# Minibinder mutants against a SET domain-containing protein from Cyanophyceae

Target, a SET domain-containing protein from Cyanophyceae (possibly one domain of it): MQVTVQITKVKDFAEIRECPTTGSKSLHATAEFMPGQFIHNFGPKEVLDRPNYLSVQISDHQHIMLDPEFLQYINHSCDPNVCFDTKNMVVRALRKIEIGEEFTFFYPSTEWSMDRGFDCMCGSENCLEYIQGAAHLPLEVLKNYQLSEYIEQKLAISPRHI

Starting minibinder: SEVRRRFQDALEQAEELYKEAHPDTIPYLENYIAELREILARMARGEIGGAGGDLTLEEAEETAREYEEMLPLFERAMNRR

Folding the sequences together gives this model.
């Protein structure tokens, strides 16, 4: 059985790679980025009152489908290289990104409590093993990550037990 | 047999992954599971790895390796919401 990655260039800085065995998609850099660098803006293509597999949460009741759509293929890592800044509606590099590297963000940085969690296979040294959103993580873990405005606000008003 | 155990182990792991598989992966995993079930059924009937089977033992071993190599790809695919 042969696995041949399908590649679709989507911008001058990125390409979509699709695994023909599993159907999973990922977004990979075709240009270099430096820490803090702007990568791309995004906007709501659609605002949903419930999440789906591709949406990004911006408030208790608002989840957005992304424009441009290819940003929805950025997968999770516990050692991410980008963040979704939902206040300014931009994706930014958290560290240097080399050509060929997969763009990844920390899903709990935008998602409060995911209907469906997953066993994380990101392989990072600091892997959290199970990902289900910020509500399910200790503050001590969360403070190591760049969080969206929504998650920061949610943590400020959500008691750890209070 | 050892080869049969390898196919059974792969099937059990795939069935576990299926419980929480991403919608984009579901049809691929369903096909993978279906193929493993058919292989095991054919082995139970003596059609694979047996004297009169479609595949020799060596061919069955290579097939098992191919299916085993696919499992990490499915596990990685679980890294999506």

All structures and effects on binding described here are computed predictions, not measurements.

## D24P and R80N

Changing the starting binder by D24P and R80N is predicted to be neutral. Binder Pro24 rests against target Tyr53, where Asp24 only grazed the target, and binder position 80 trades packing on target Ser24 for a hydrogen bond to target Asn75. These loop contacts bring no clear advantage, so the starting design remains the parent sequence.

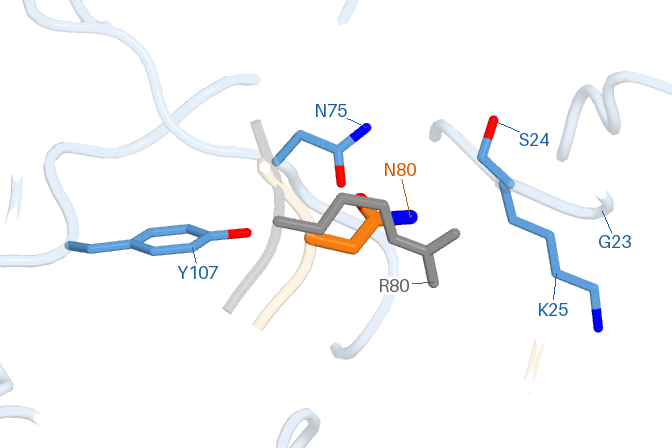
R80N near target Ser24 and Asn75, with the old side chain in gray, the new one in orange and target residues in blue. In every panel, a dashed line is a polar contact in that particular model; a bond that most other predictions lack is treated as absent in the text.

## T25G and R76W

Predicted affinity is far lower with T25G and R76W. In the parent sequence, Thr25 hydrogen-bonds to the backbone of target Thr22, and Arg76 forms a salt bridge with target Glu102. Glycine may loosen the second helix and tryptophan cannot pair with a charge, but the mutant cannot be placed reliably, so the cause is uncertain.

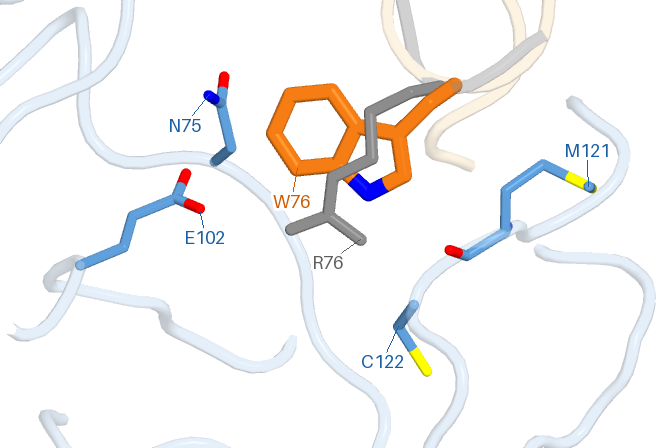
R76W laid onto the parent's pose, near target Glu102 and Met121.

## A21E and R76E

The pair A21E and R76E is predicted to be deleterious. Binder Ala21 has no stable target contact to lose, while binder Glu76 would put a negative charge where arginine paired with target Glu102. Repulsion is plausible, though there is no dependable bound model to support it.

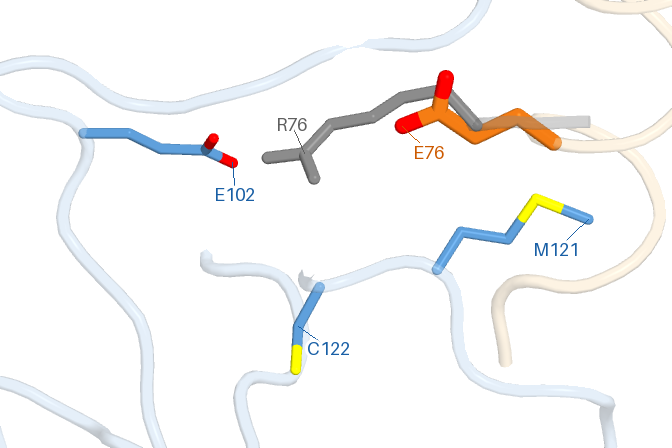
R76E beside target Glu102, Met121 and Cys122.

## R80L and R81L

With R80L and R81L, predicted affinity falls sharply. The parent's Arg80 lies against target Ser24, and its Arg81 contacts target Tyr53, Tyr107 and Met114 while hydrogen-bonding to the Ser55 backbone. The mutant's placement is uncertain, but leucine probably lacks the reach and hydrogen-bond donors that this site favors.

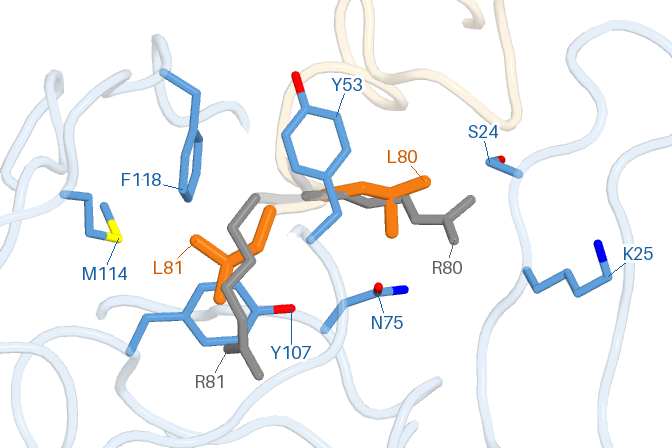
R80L and R81L among target Ser24, Tyr53, Tyr107 and Met114.

## H22N and M70V

H22N with M70V is predicted to be beneficial. Both smaller side chains keep their partners: binder Asn22 meets target Tyr53, and binder Val70 meets target Thr21. The new contacts arise elsewhere, as binder Asp24 packs against and hydrogen-bonds to target Tyr53, and binder Arg80 bonds to the backbone of target Lys25. Less bulk may let the binder settle more closely, though neither change can be credited alone. This mutant becomes the parent sequence.

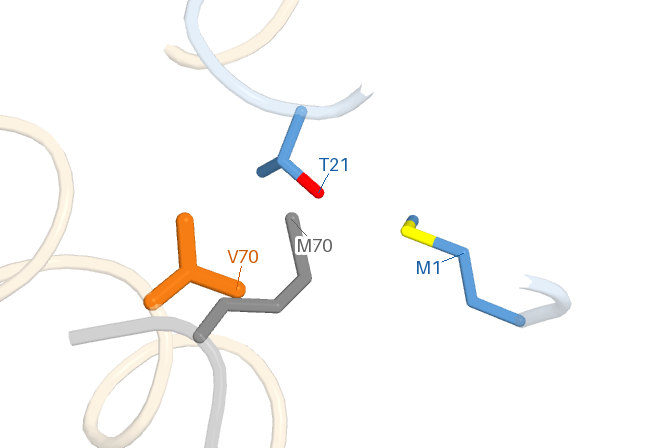
M70V near target Met1 and Thr21.

## T25S and R76F

The mutant carrying T25S and R76F has lower predicted affinity. Binder Ser25 preserves the hydrogen bond to the backbone of target Thr22, and binder Phe76 lies against target Met121, as Arg76 now does in the parent. Binder Arg80 loses a hydrogen bond to target Asn75, while the backbone of binder Glu20 gains one to target Arg116. These contacts do not clearly explain the drop.

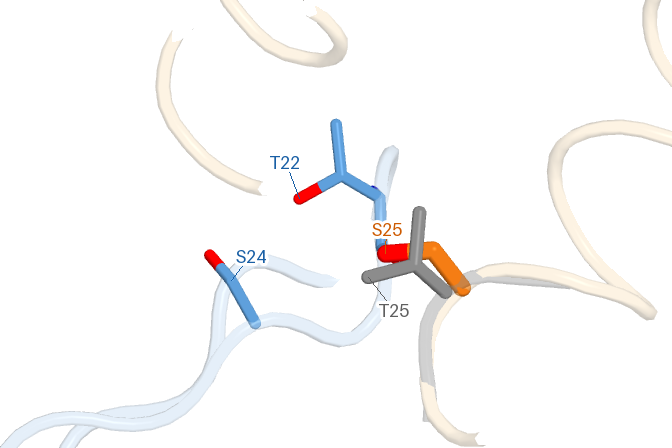
T25S beside target Thr22 and Ser24.

## M78A and R80N

Together, M78A and R80N are predicted to be strongly deleterious. Binder Met78 only brushes target Phe118, but binder Arg80 packs against target Tyr53 and hydrogen-bonds to target Asn75 and the Lys25 backbone. The shorter asparagine hardly reaches these partners. R80N was part of a neutral pair earlier, perhaps because Arg80 then had less to lose.

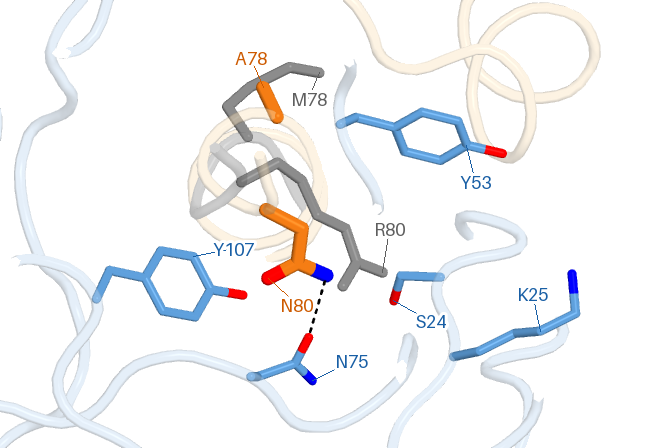
R80N and M78A, with target Lys25, Tyr53 and Asn75.

## E20T and Y28H

E20T plus Y28H lowers predicted affinity. Binder Glu20 lies against target Arg116, which threonine only skims. Binder His28 hydrogen-bonds to the backbone of target Pro20, replacing tyrosine's bond to target Glu18. Packing by binder Leu73, Asn79 and Arg81 also diminishes, and this mutant alone cannot show which change is responsible.

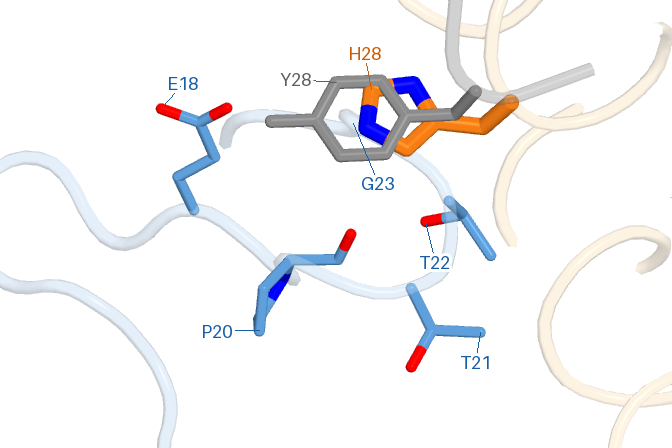
Y28H beside target Glu18, Pro20, Thr21, Thr22 and Gly23.

## E20T and M78A

Combining E20T with M78A is also predicted to be deleterious. Binder Thr20 again makes only faint contact with target Arg116, and binder Ala78 has no steady partner. Binder Arg81 gains a salt bridge to target Glu111 but lets go of target Leu54 and Phe105. Since this mutant shares E20T with the previous one, removing the long acidic side chain is a plausible cause.

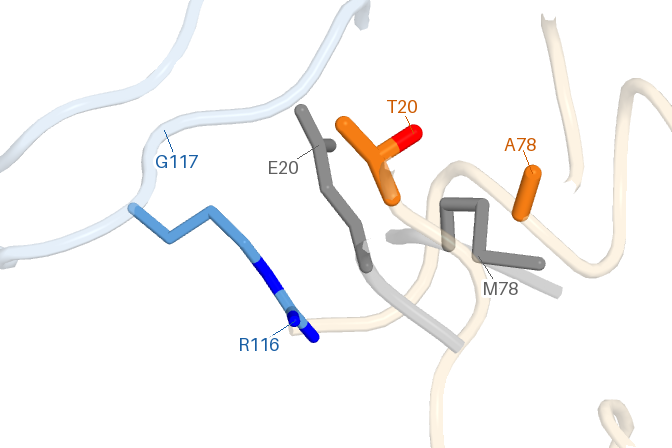
E20T and M78A, with target Arg116 and Gly117.

## Y28H and R76K

Predicted affinity is higher with Y28H and R76K. Binder His28 again exchanges the bond to target Glu18 for one to the Pro20 backbone, while staying against target Thr21, Thr22 and Gly23. Binder Lys76 keeps the positive charge and the packing on target Met121, and adds a hydrogen bond to that residue's backbone. The backbone of binder Arg80 also gains a bond to target Arg116. Histidine thus seems at least tolerated, which points to E20T as the liability in their earlier pairing. Both changes join the parent sequence.

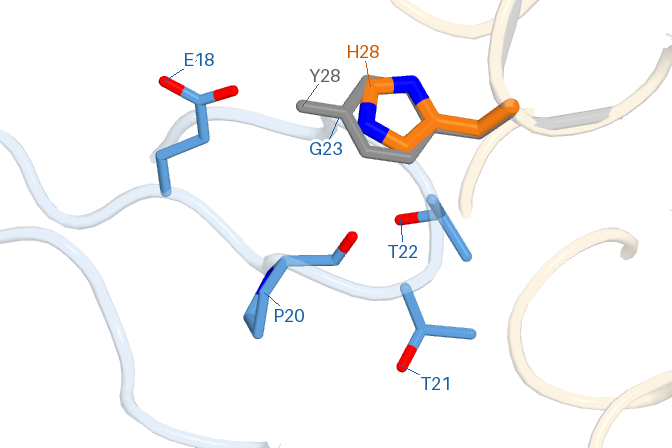
Y28H with target Glu18 and the stretch from Pro20 to Gly23.

## E20T and E68D

The changes E20T and E68D give a much lower predicted affinity. In the current parent, Glu20 forms a salt bridge with target Arg116. Threonine keeps some packing and makes a backbone hydrogen bond, but carries no charge. The backbones of binder Met78 and Arg80 also lose their bonds to that arginine. Binder position 68 has no steady target contact in either form, so disruption around target Arg116 is the likelier explanation.

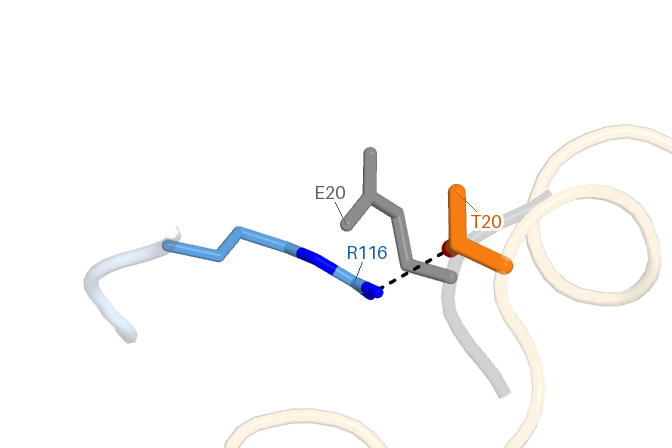
E20T beside target Arg116.

## E20V and D24P

The E20V and D24P mutant is predicted to be deleterious. Binder Val20 touches target Arg116 without the salt bridge, and binder Pro24 touches target Tyr53 without aspartate's hydrogen bond. Either loss could matter. Neither interaction was present in the starting design, where D24P belonged to a neutral pair.

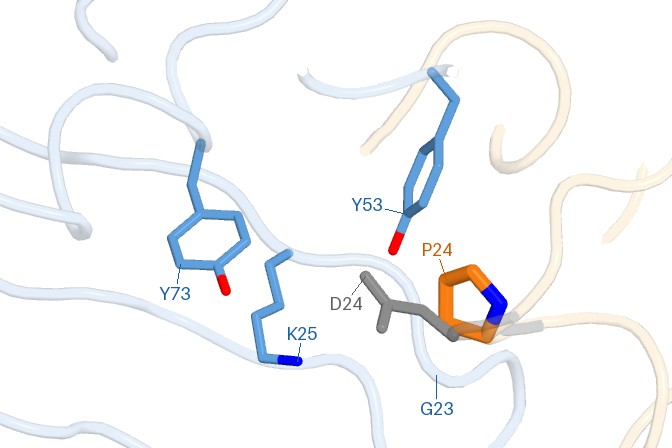
D24P near target Gly23, Lys25, Tyr53 and Tyr73.

## M78A and R80N with His28 and Lys76

On the current parent sequence, M78A and R80N again reduce predicted affinity greatly. Binder Ala78 retains the backbone hydrogen bond to target Arg116, which needs no particular side chain. Binder Asn80, however, loses arginine's bonds to target Lys25, Asn75 and Arg116 and only grazes Tyr53. The contacts implicate position 80, although M78A is never tested alone.

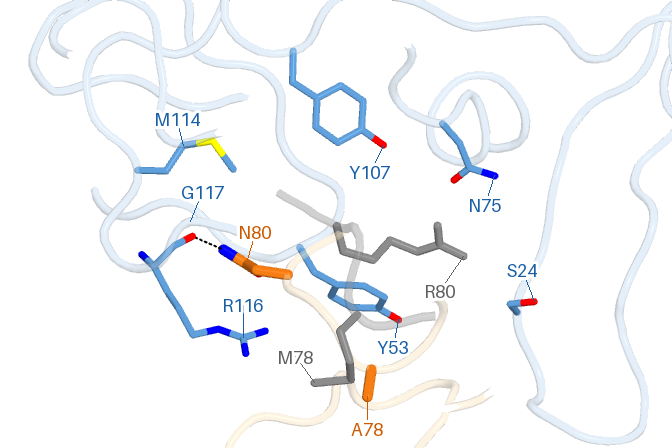
R80N and M78A, with target Tyr53, Asn75 and Arg116.

## F74N and R80Y

F74N with R80Y is predicted to be highly deleterious. Binder Asn74 stays against target Thr22 and adds a hydrogen bond to Thr21. Binder Tyr80 keeps the packing on target Tyr53 but none of arginine's hydrogen bonds. The binder also shifts, and its Thr25 and His28 lose their bonds to the target backbone. Aromatic packing appears a poor substitute for arginine here, though either change could drive the shift.

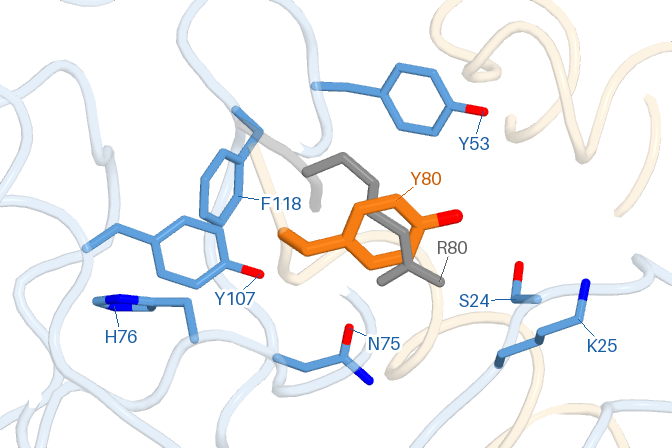
R80Y among target Lys25, Tyr53, Asn75 and Phe118.

## E75L and R81I

A large fall in predicted affinity follows E75L and R81I. Binder Leu75 loses glutamate's contact with target Met121. The parent's Arg81 hydrogen-bonds to the backbones of target Leu54, Ser55 and Gln72 and nestles against Phe105, Tyr107 and Glu111, whereas isoleucine meets only target Met114. A short nonpolar side chain cannot make such bonds, which probably also contributes to the R80L and R81L result. The parent sequence is retained.

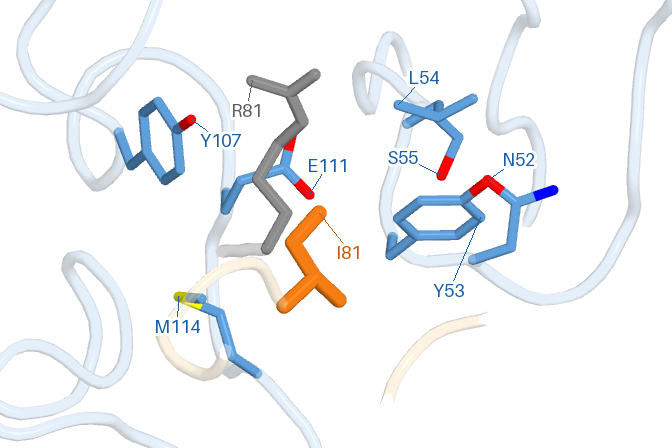
R81I among target Leu54, Ser55, Tyr107, Glu111 and Met114.

## H22N, Y28H, M70V and R76K combined

The best design overall carries H22N, Y28H, M70V and R76K. Its predicted affinity is far higher than that of the starting design, and its interface is modelled with confidence.

Final sequence: SEVRRRFQDALEQAEELYKEANPDTIPHLENYIAELREILARMARGEIGGAGGDLTLEEAEETAREYEEVLPLFEKAMNRR

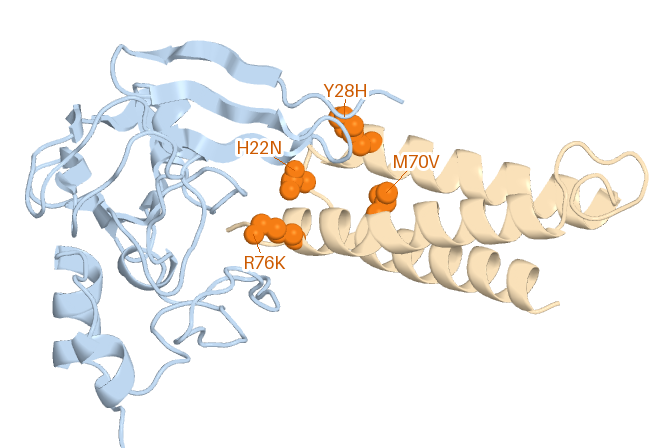
The final complex, with the target in pale blue, the binder in pale orange and the changed side chains as orange spheres.

## What the target wants from a binder

The predictions favor arginines at binder positions 80 and 81, where long side chains can lie against target aromatic rings while donating hydrogen bonds, largely to the target backbone. They also favor acidic residues at binder positions 20 and 24, with glutamate facing target Arg116 and aspartate facing target Tyr53, which binder Asn22 and Pro23 also contact.

Along the target stretch from Pro20 to Gly23, the preferred binder offers hydrogen bonds from Thr25 and His28 and nonpolar packing from Val70 and Phe74. Around target Met121, it uses Glu75 for packing and Lys76 and Asn79 to bond to the backbone.

The predictions argue against nonpolar or aromatic replacements for the terminal arginines, against shortening binder Arg80 once its hydrogen bonds are established, and against removing the charge at binder position 20. Mutants with an aromatic or acidic residue at binder position 76 also fare poorly. Because every mutant carries a pair of changes, these preferences for individual positions remain inferences.